# Designing a minibinder for an HTH cro/C1-type domain-containing protein

The target is an HTH cro/C1-type domain-containing protein from Ktedonobacteria.

Target sequence: MCERNKKLTLEQIRTLYHFDIPTLAAQAGVSTRTVYHTLLQKPAYKVDADKILAALSQYIGLQLSFDQVDIVTWEDYLFLWIVRASSEEPQVKESQLLDEFNFVYARDQKHATALAHAWLEHRPHLPHHYFTPCPEGLMIGDISIPGHVKADQ

Starting binder: MSDVERVIEFMEKFDKEDLEKLLKLLKKAKELSEKDERKARDVMGYAKALAMPVLLERYGGEGIKVNEIDFGSLSVEEIEELIEAAERLLKQ

Co-folded model of the target and the binder:
Amino acid sequence: MCERNKKLTLEQIRTLYHFDIPTLAAQAGVSTRTVYHTLLQKPAYKVDADKILAALSQYIGLQLSFDQVDIVTWEDYLFLWIVRASSEEPQVKESQLLDEFNFVYARDQKHATALAHAWLEHRPHLPHHYFTPCPEGLMIGDISIPGHVKADQ
Amino acid sequence: MSDVERVIEFMEKFDKEDLEKLLKLLKKAKELSEKDERKARDVMGYAKALAMPVLLERYGGEGIKVNEIDFGSLSVEEIEELIEAAERLLKQ
């Protein structure tokens, strides 16, 4: 049997314990929209994530921690950024367009720019640079690439 | 230490499922390298994006160096080295 060393998402917890979303939100003191965002692994502020985790723990009768429940926060995560270097503006025909892509996990665009700096300097023939955040991640065929990672260990 | 050696060292830390996914991408990049060099570079970018969360999440500051590796610049010979290493690790 393959070993699994991952946290459970809030949606996975919901399938196990079937908590009521409006009730959880009321107990946490946050909007139902905030709870839905965390179910979809969209970033939340840490203060709201703390409230949701505390309310969830009380709701199901187990002491849960962020080591066990994967709630994405703006404060504790790096997000996937697609860095595109291009020879032309976007309207140029694809057959004449030269593109190269790099991927970095960064807190924001300024951080992503710093991480990609050397890569971009090695490509002076590709002077048009585009930075796109992908906090939800990417699917390449059947391969899922996470949109976020916690790098505080 | 070369970029290839660093990637092989990183592969030693992957579980089997992640390593199998990485191997699929490496093989696709090798296949494309003689037919469509641009697409081969794109696939190597995807390989990097797949590897980074494993290393950043599990190894923090020491794994952060993977952000600096330019997978798209690896030669066909270097990609073949990565494929051979991944296959070896999967058999053990």

All structures and binding effects here are computed predictions, not measurements.

## 1. Y46D

What does Y46D do in the binder's third helix? The mutant scores far below the starting design. Y46 lies against target F103 and I140, and with aspartate the model cannot place the binder reliably. A short, charged side chain probably suits this greasy patch poorly.

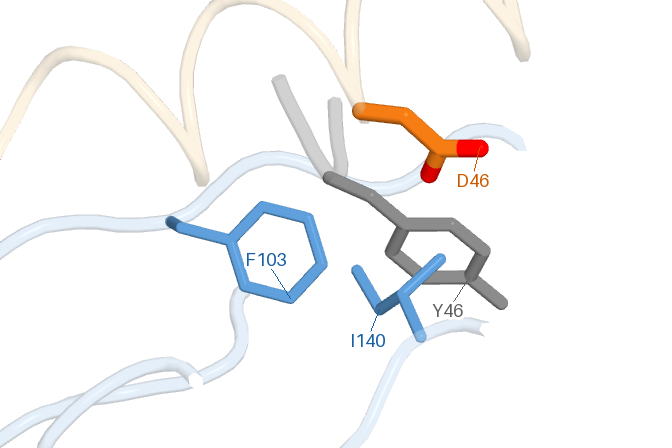
Y46D beside target F103 and I140, with the old side chain gray, the new one orange and target residues blue. Dashes in these pictures mark polar contacts in a single prediction; the discussion ignores those that don't recur across predictions.

## 2. G45M, M52N, D70N

How do G45M and M52N in helix 3 fare with the loop substitution D70N? Together they are predicted to be harmful. Originally, G45 grazes target F103, M52 rests on target Y105, and D70 hydrogen-bonds to target W119 and forms a salt bridge with target R123. The mutant's placement is uncertain, and no substitution can be singled out.

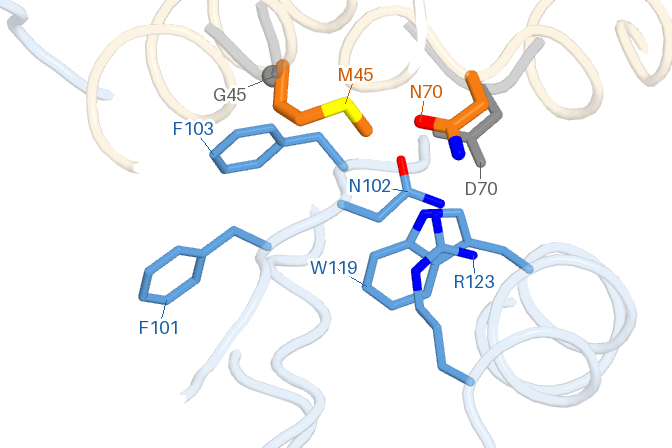
D70N and G45M with target F103, W119 and R123.

## 3. A49N

And A49N, in helix 3? It scores far below the running best, with no dependable binding mode. Alanine's methyl group nestles against target F103 and I145, where asparagine is likely too large and too polar.

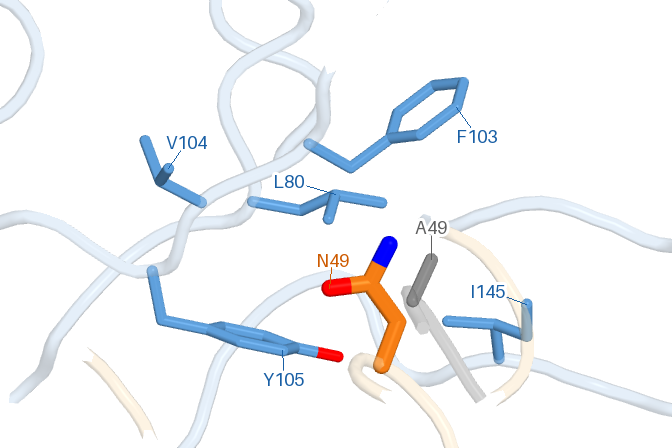
A49N with target F103, Y105 and I145.

## 4. L25W

What happens with L25W in helix 2? It is predicted to be very harmful. Leucine touches target I143, whereas the tryptophan mutant finds no clear position. Both side chains are hydrophobic, so bulk or shape is the likelier problem.

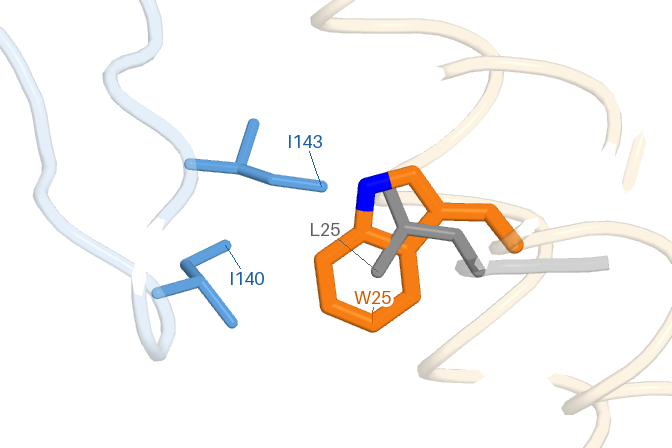
L25W with target I140 and I143.

## 5. K24E, R41E, E57A

Suppose K24E in helix 2 joins R41E and E57A in helix 3? The mutant scores far below the running best and docks unreliably. K24 sits near target D142, R41 forms a salt bridge with target E100, and E57 brushes target V149 and K150. Both new glutamates would face acidic residues, so repulsion is plausible.

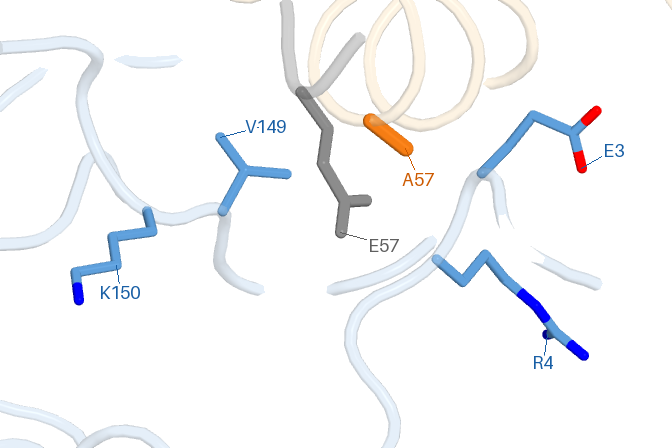
E57A with target V149 and K150.

## 6. M52N

What does M52N do alone? It is predicted to be harmful. Asparagine still meets target Y105, and new contacts join binder K24 to target I143 and binder Y46 to target I145. Even so, a polar amide probably covers the tyrosine ring less well than methionine. The binder stays in place, suggesting that G45M or D70N contributed to the second mutant's uncertain placement.

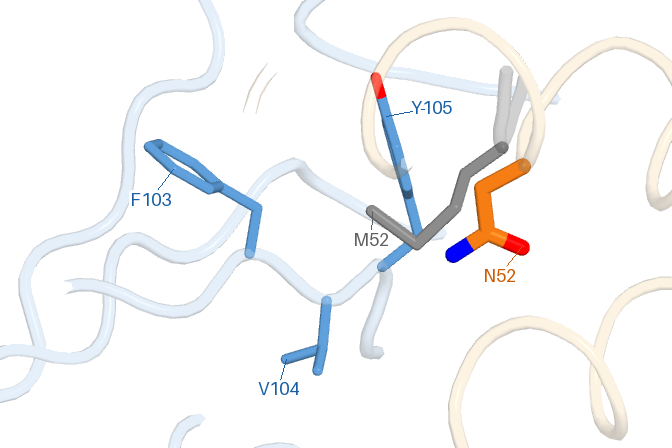
M52N with target F103, V104 and Y105.

## 7. L25Y, Y46F, D70N

How do L25Y, Y46F and D70N combine? They score far below the running best, with no settled arrangement. They enlarge the side chain at target I143, remove a hydroxyl near target F103 and I140, and neutralize the partner of target R123. L25Y resembles L25W, but any of them could be responsible.

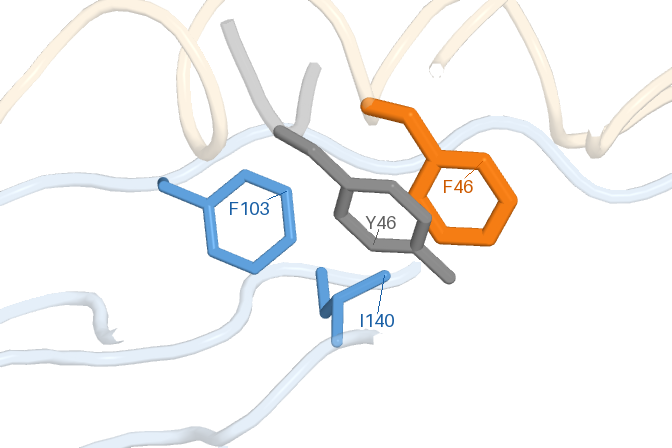
Y46F with target F103 and I140.

## 8. R58I

What about R58I in helix 3? It is predicted to be helpful and becomes the running best. Neither side chain touches the target consistently. Elsewhere, binder R38 gains a salt bridge with target D99, while binder N67 and D70 lose their hydrogen bonds to target Y105 and W119, respectively. These shifts do not clearly explain the gain.

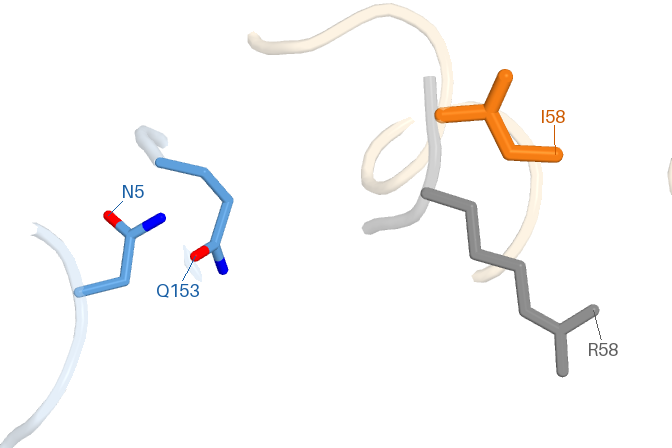
R58I with target N5 and Q153.

## 9. L25F, Y46E, L56M

With R58I kept, what follows from L25F, Y46E and L56M? The set is predicted to be very harmful, and the binder's position becomes unclear. L56 normally lies on target Y105 and V149. The other substitutions echo earlier losses, adding a ring by target I143 and an acid by target F103, so methionine's own effect is unknown.

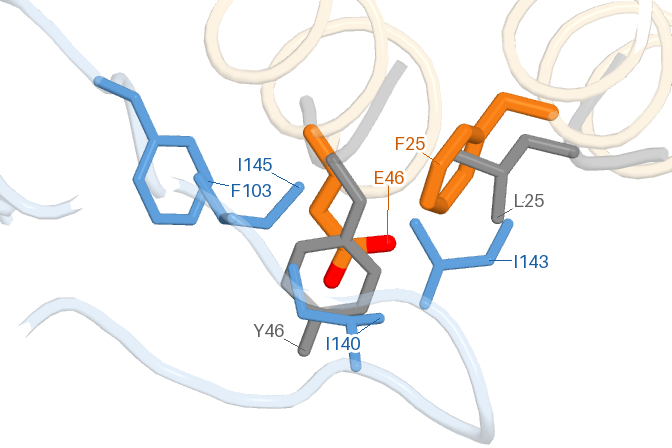
Y46E and L25F with target F103, I140 and I143.

## 10. K21I, L56Y, E57V

Where does K21I in helix 2 lead, together with L56Y and E57V? The mutant scores far below the running best and lacks a trustworthy fit. K21 leans on target I143, L56 on target Y105 and V149, and E57 skims that valine. Tyrosine may crowd the site, though its effect is not isolated.

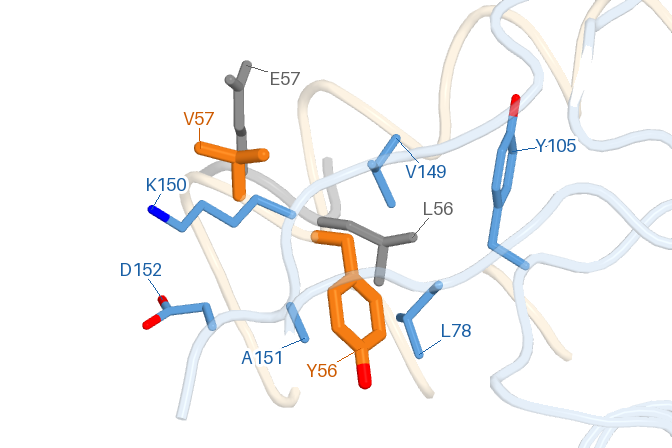
L56Y and E57V with target Y105, V149 and K150.

## 11. Y46V

How does Y46V compare? It is predicted to be very harmful, leaving no reliable complex. Valine is hydrophobic but probably too short to cover target F103 and I140 as tyrosine does. Greasiness alone seems insufficient here.

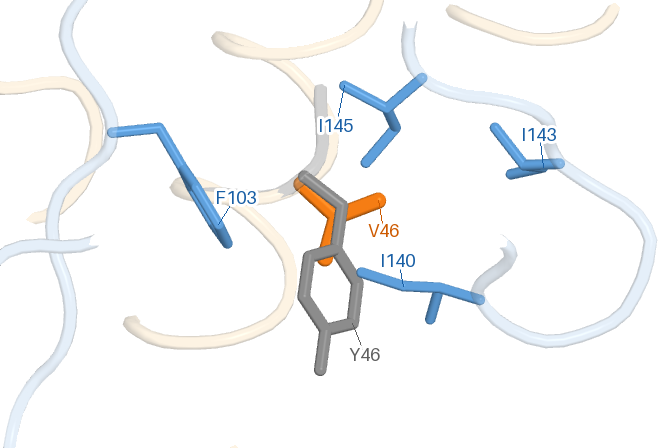
Y46V with target F103, I140 and I145.

## 12. A49P

What is the effect of A49P? This mutant scores far below the running best. Alanine's fit against target F103 and I145 gives way to uncertain docking. Proline lacks a backbone amide hydrogen and may distort helix 3. Like asparagine, it also needs more room.

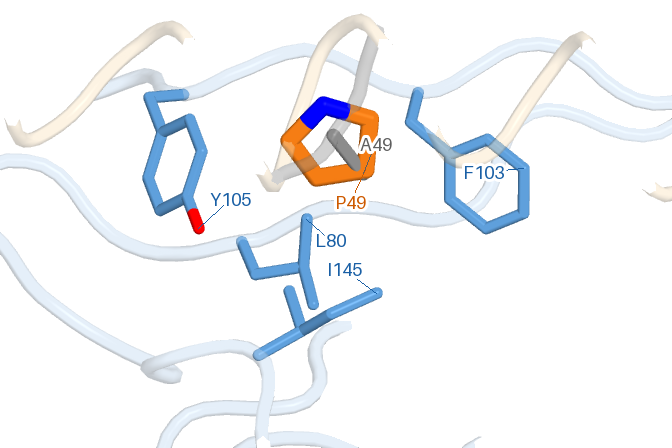
A49P with target F103, Y105 and I145.

## 13. M52F, G60E, I64N

What if M52F comes with the loop substitutions G60E and I64N? The combination is predicted to be very harmful and cannot be positioned with confidence. M52 contacts target Y105, I64 contacts target L115, and G60 has no regular partner. Crowding, reduced loop flexibility or a lost hydrophobic contact could each matter.

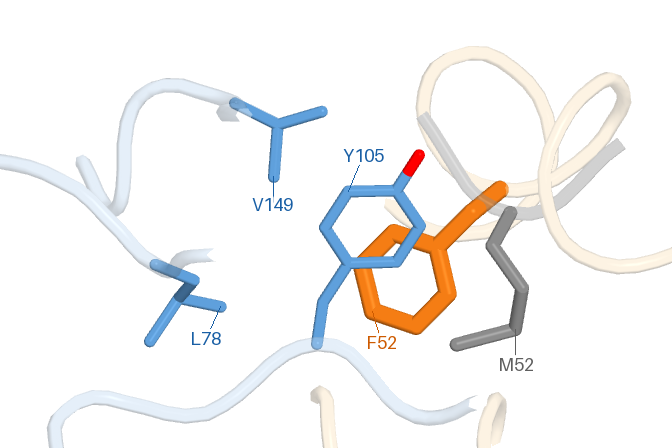
M52F with target L78, Y105 and V149.

## 14. L56R

How does L56R fare? It scores far below the running best. Arginine forms a salt bridge with target D152 but gives up leucine's contacts with target Y105 and V149, while binder D70 leaves target W119. The charge pair apparently cannot replace the lost packing.

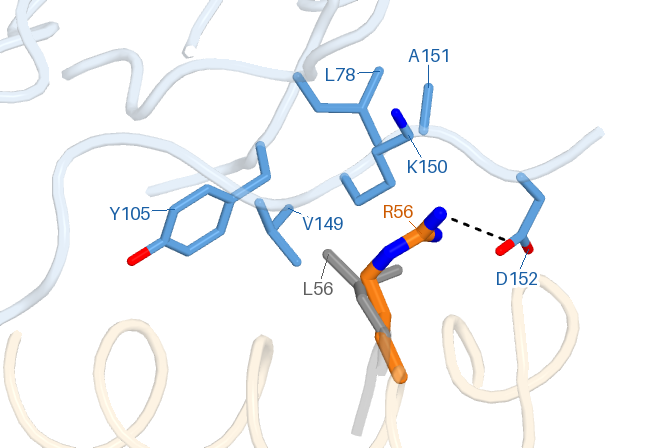
L56R with target Y105, V149 and D152.

## 15. L56I

And L56I at the same position? The mutant scores above the running best and replaces it. Isoleucine keeps target V149 but not Y105, and binder E57 also settles against that valine. Binder N67 and D70 lose contact with target V104 and W119, respectively. Isoleucine's branching may fit the valine better, though the contacts leave this open.

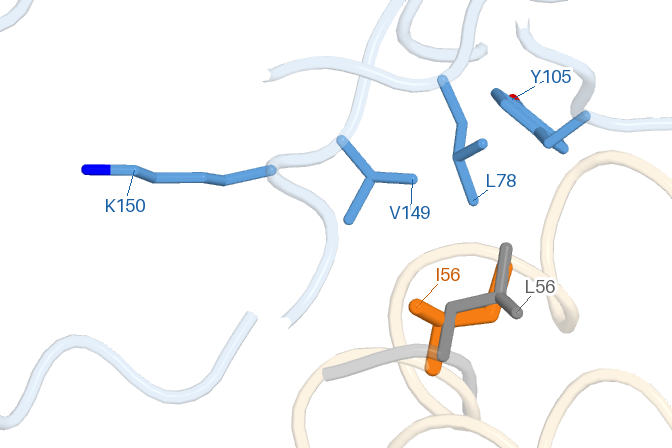
L56I with target L78, Y105 and V149.

## 16. K24R, R41E, I56V

Building on R58I and L56I, what do K24R, R41E and I56V bring? They are predicted to be very harmful. R24 preserves lysine's salt bridge with target D142, and V56 touches target L78 as well as V149. However, E41 puts a negative charge beside target E100, where arginine had rested. That repulsion is the likeliest cause, although R41E is never tested alone.

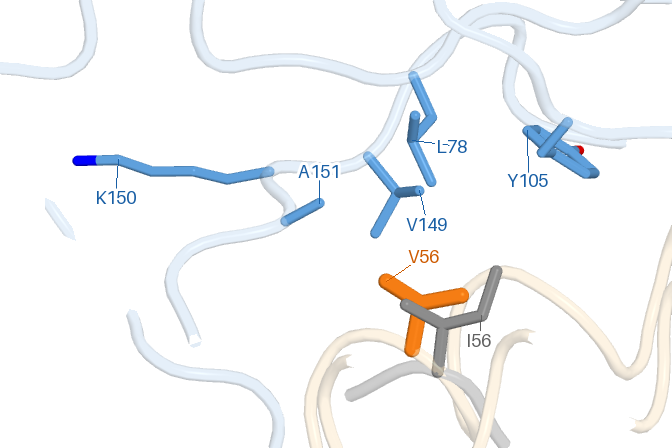
I56V with target L78, Y105 and V149.

## 17. D42I, L50F, E57R

What comes of D42I, L50F and E57R, all in helix 3? The mutant scores above the running best, and all three are kept. I42 presses against target F101 and F50 against target I143, residues their predecessors only grazed. Binder L25 adds target I140, while R57 loosens its hold on target V149 and binder R41 stops resting on target E100. Broader hydrophobic contact plausibly explains the gain, but the credit cannot be divided.

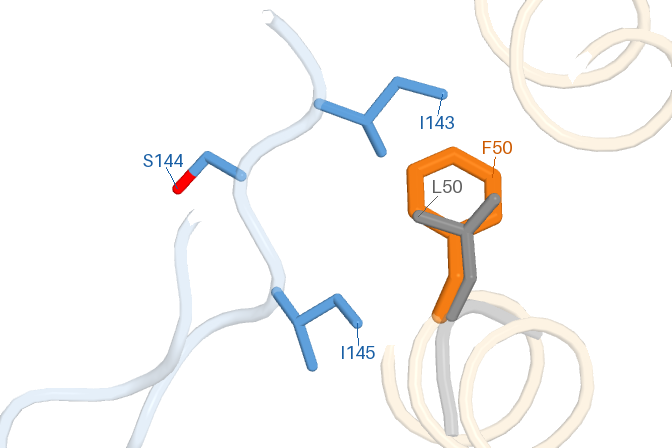
L50F with target I143, S144 and I145.

## 18. M52I, R57G, E62Q

What about M52I and R57G with the loop substitution E62Q? They are predicted to be harmless, scoring about level with the running best, which stays. Isoleucine maintains a hydrophobic contact with target Y105, glycine gives up only a glancing touch on target V149, and position 62 has no lasting partner either way.

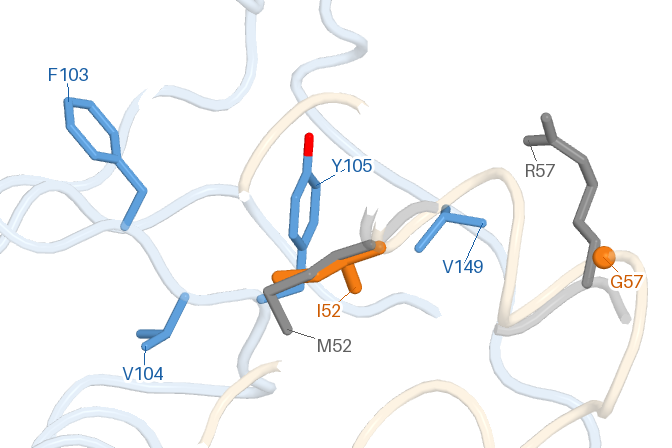
M52I and R57G with target Y105 and V149.

## What this target wants

The overall best is mutant 17, carrying D42I, L50F, L56I, E57R and R58I. It scores far above the start, with a confidently predicted interface.

Final binder: MSDVERVIEFMEKFDKEDLEKLLKLLKKAKELSEKDERKARIVMGYAKAFAMPVLIRIYGGEGIKVNEIDFGSLSVEEIEELIEAAERLLKQ

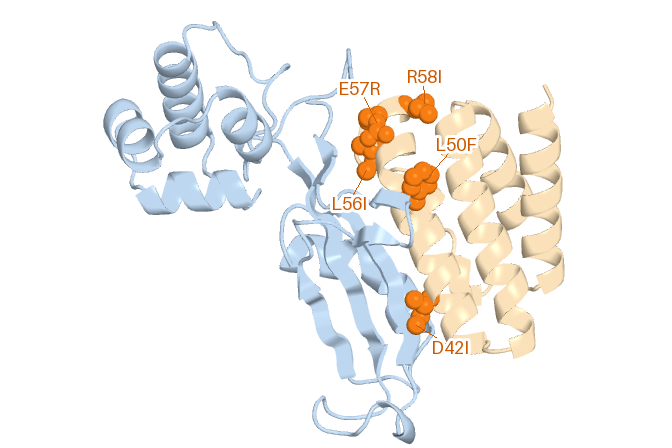
The final complex, with the target pale blue, the binder pale orange and side chains changed from the start as orange spheres.

The predictions favor a hydrophobic face on binder helix 3. At its center, they prefer a large aromatic, Y46, over target F103, L138, I140 and I145, and a small A49 against target F103 and I145. Methionine, or possibly isoleucine, at binder position 52 covers target Y105 alongside binder P53, and binder I56 suits target V149. Binder I42 and F50, favored as part of a group, extend this face to target F101 and I143, while L25 in helix 2 meets target I140 and I143.

Around the edge, the modelled complex pairs opposite charges: binder K24 with target D142, binder R38 with target D99, and binder D70 with target R123. Binder K48 hydrogen-bonds to target N102.

The predictions argue against shortening binder position 46, enlarging 49, placing a bulky ring at 25, or trading hydrophobic contact for polar groups at 52 and 56. Less certainly, they also disfavor an acid at binder position 41, facing target E100.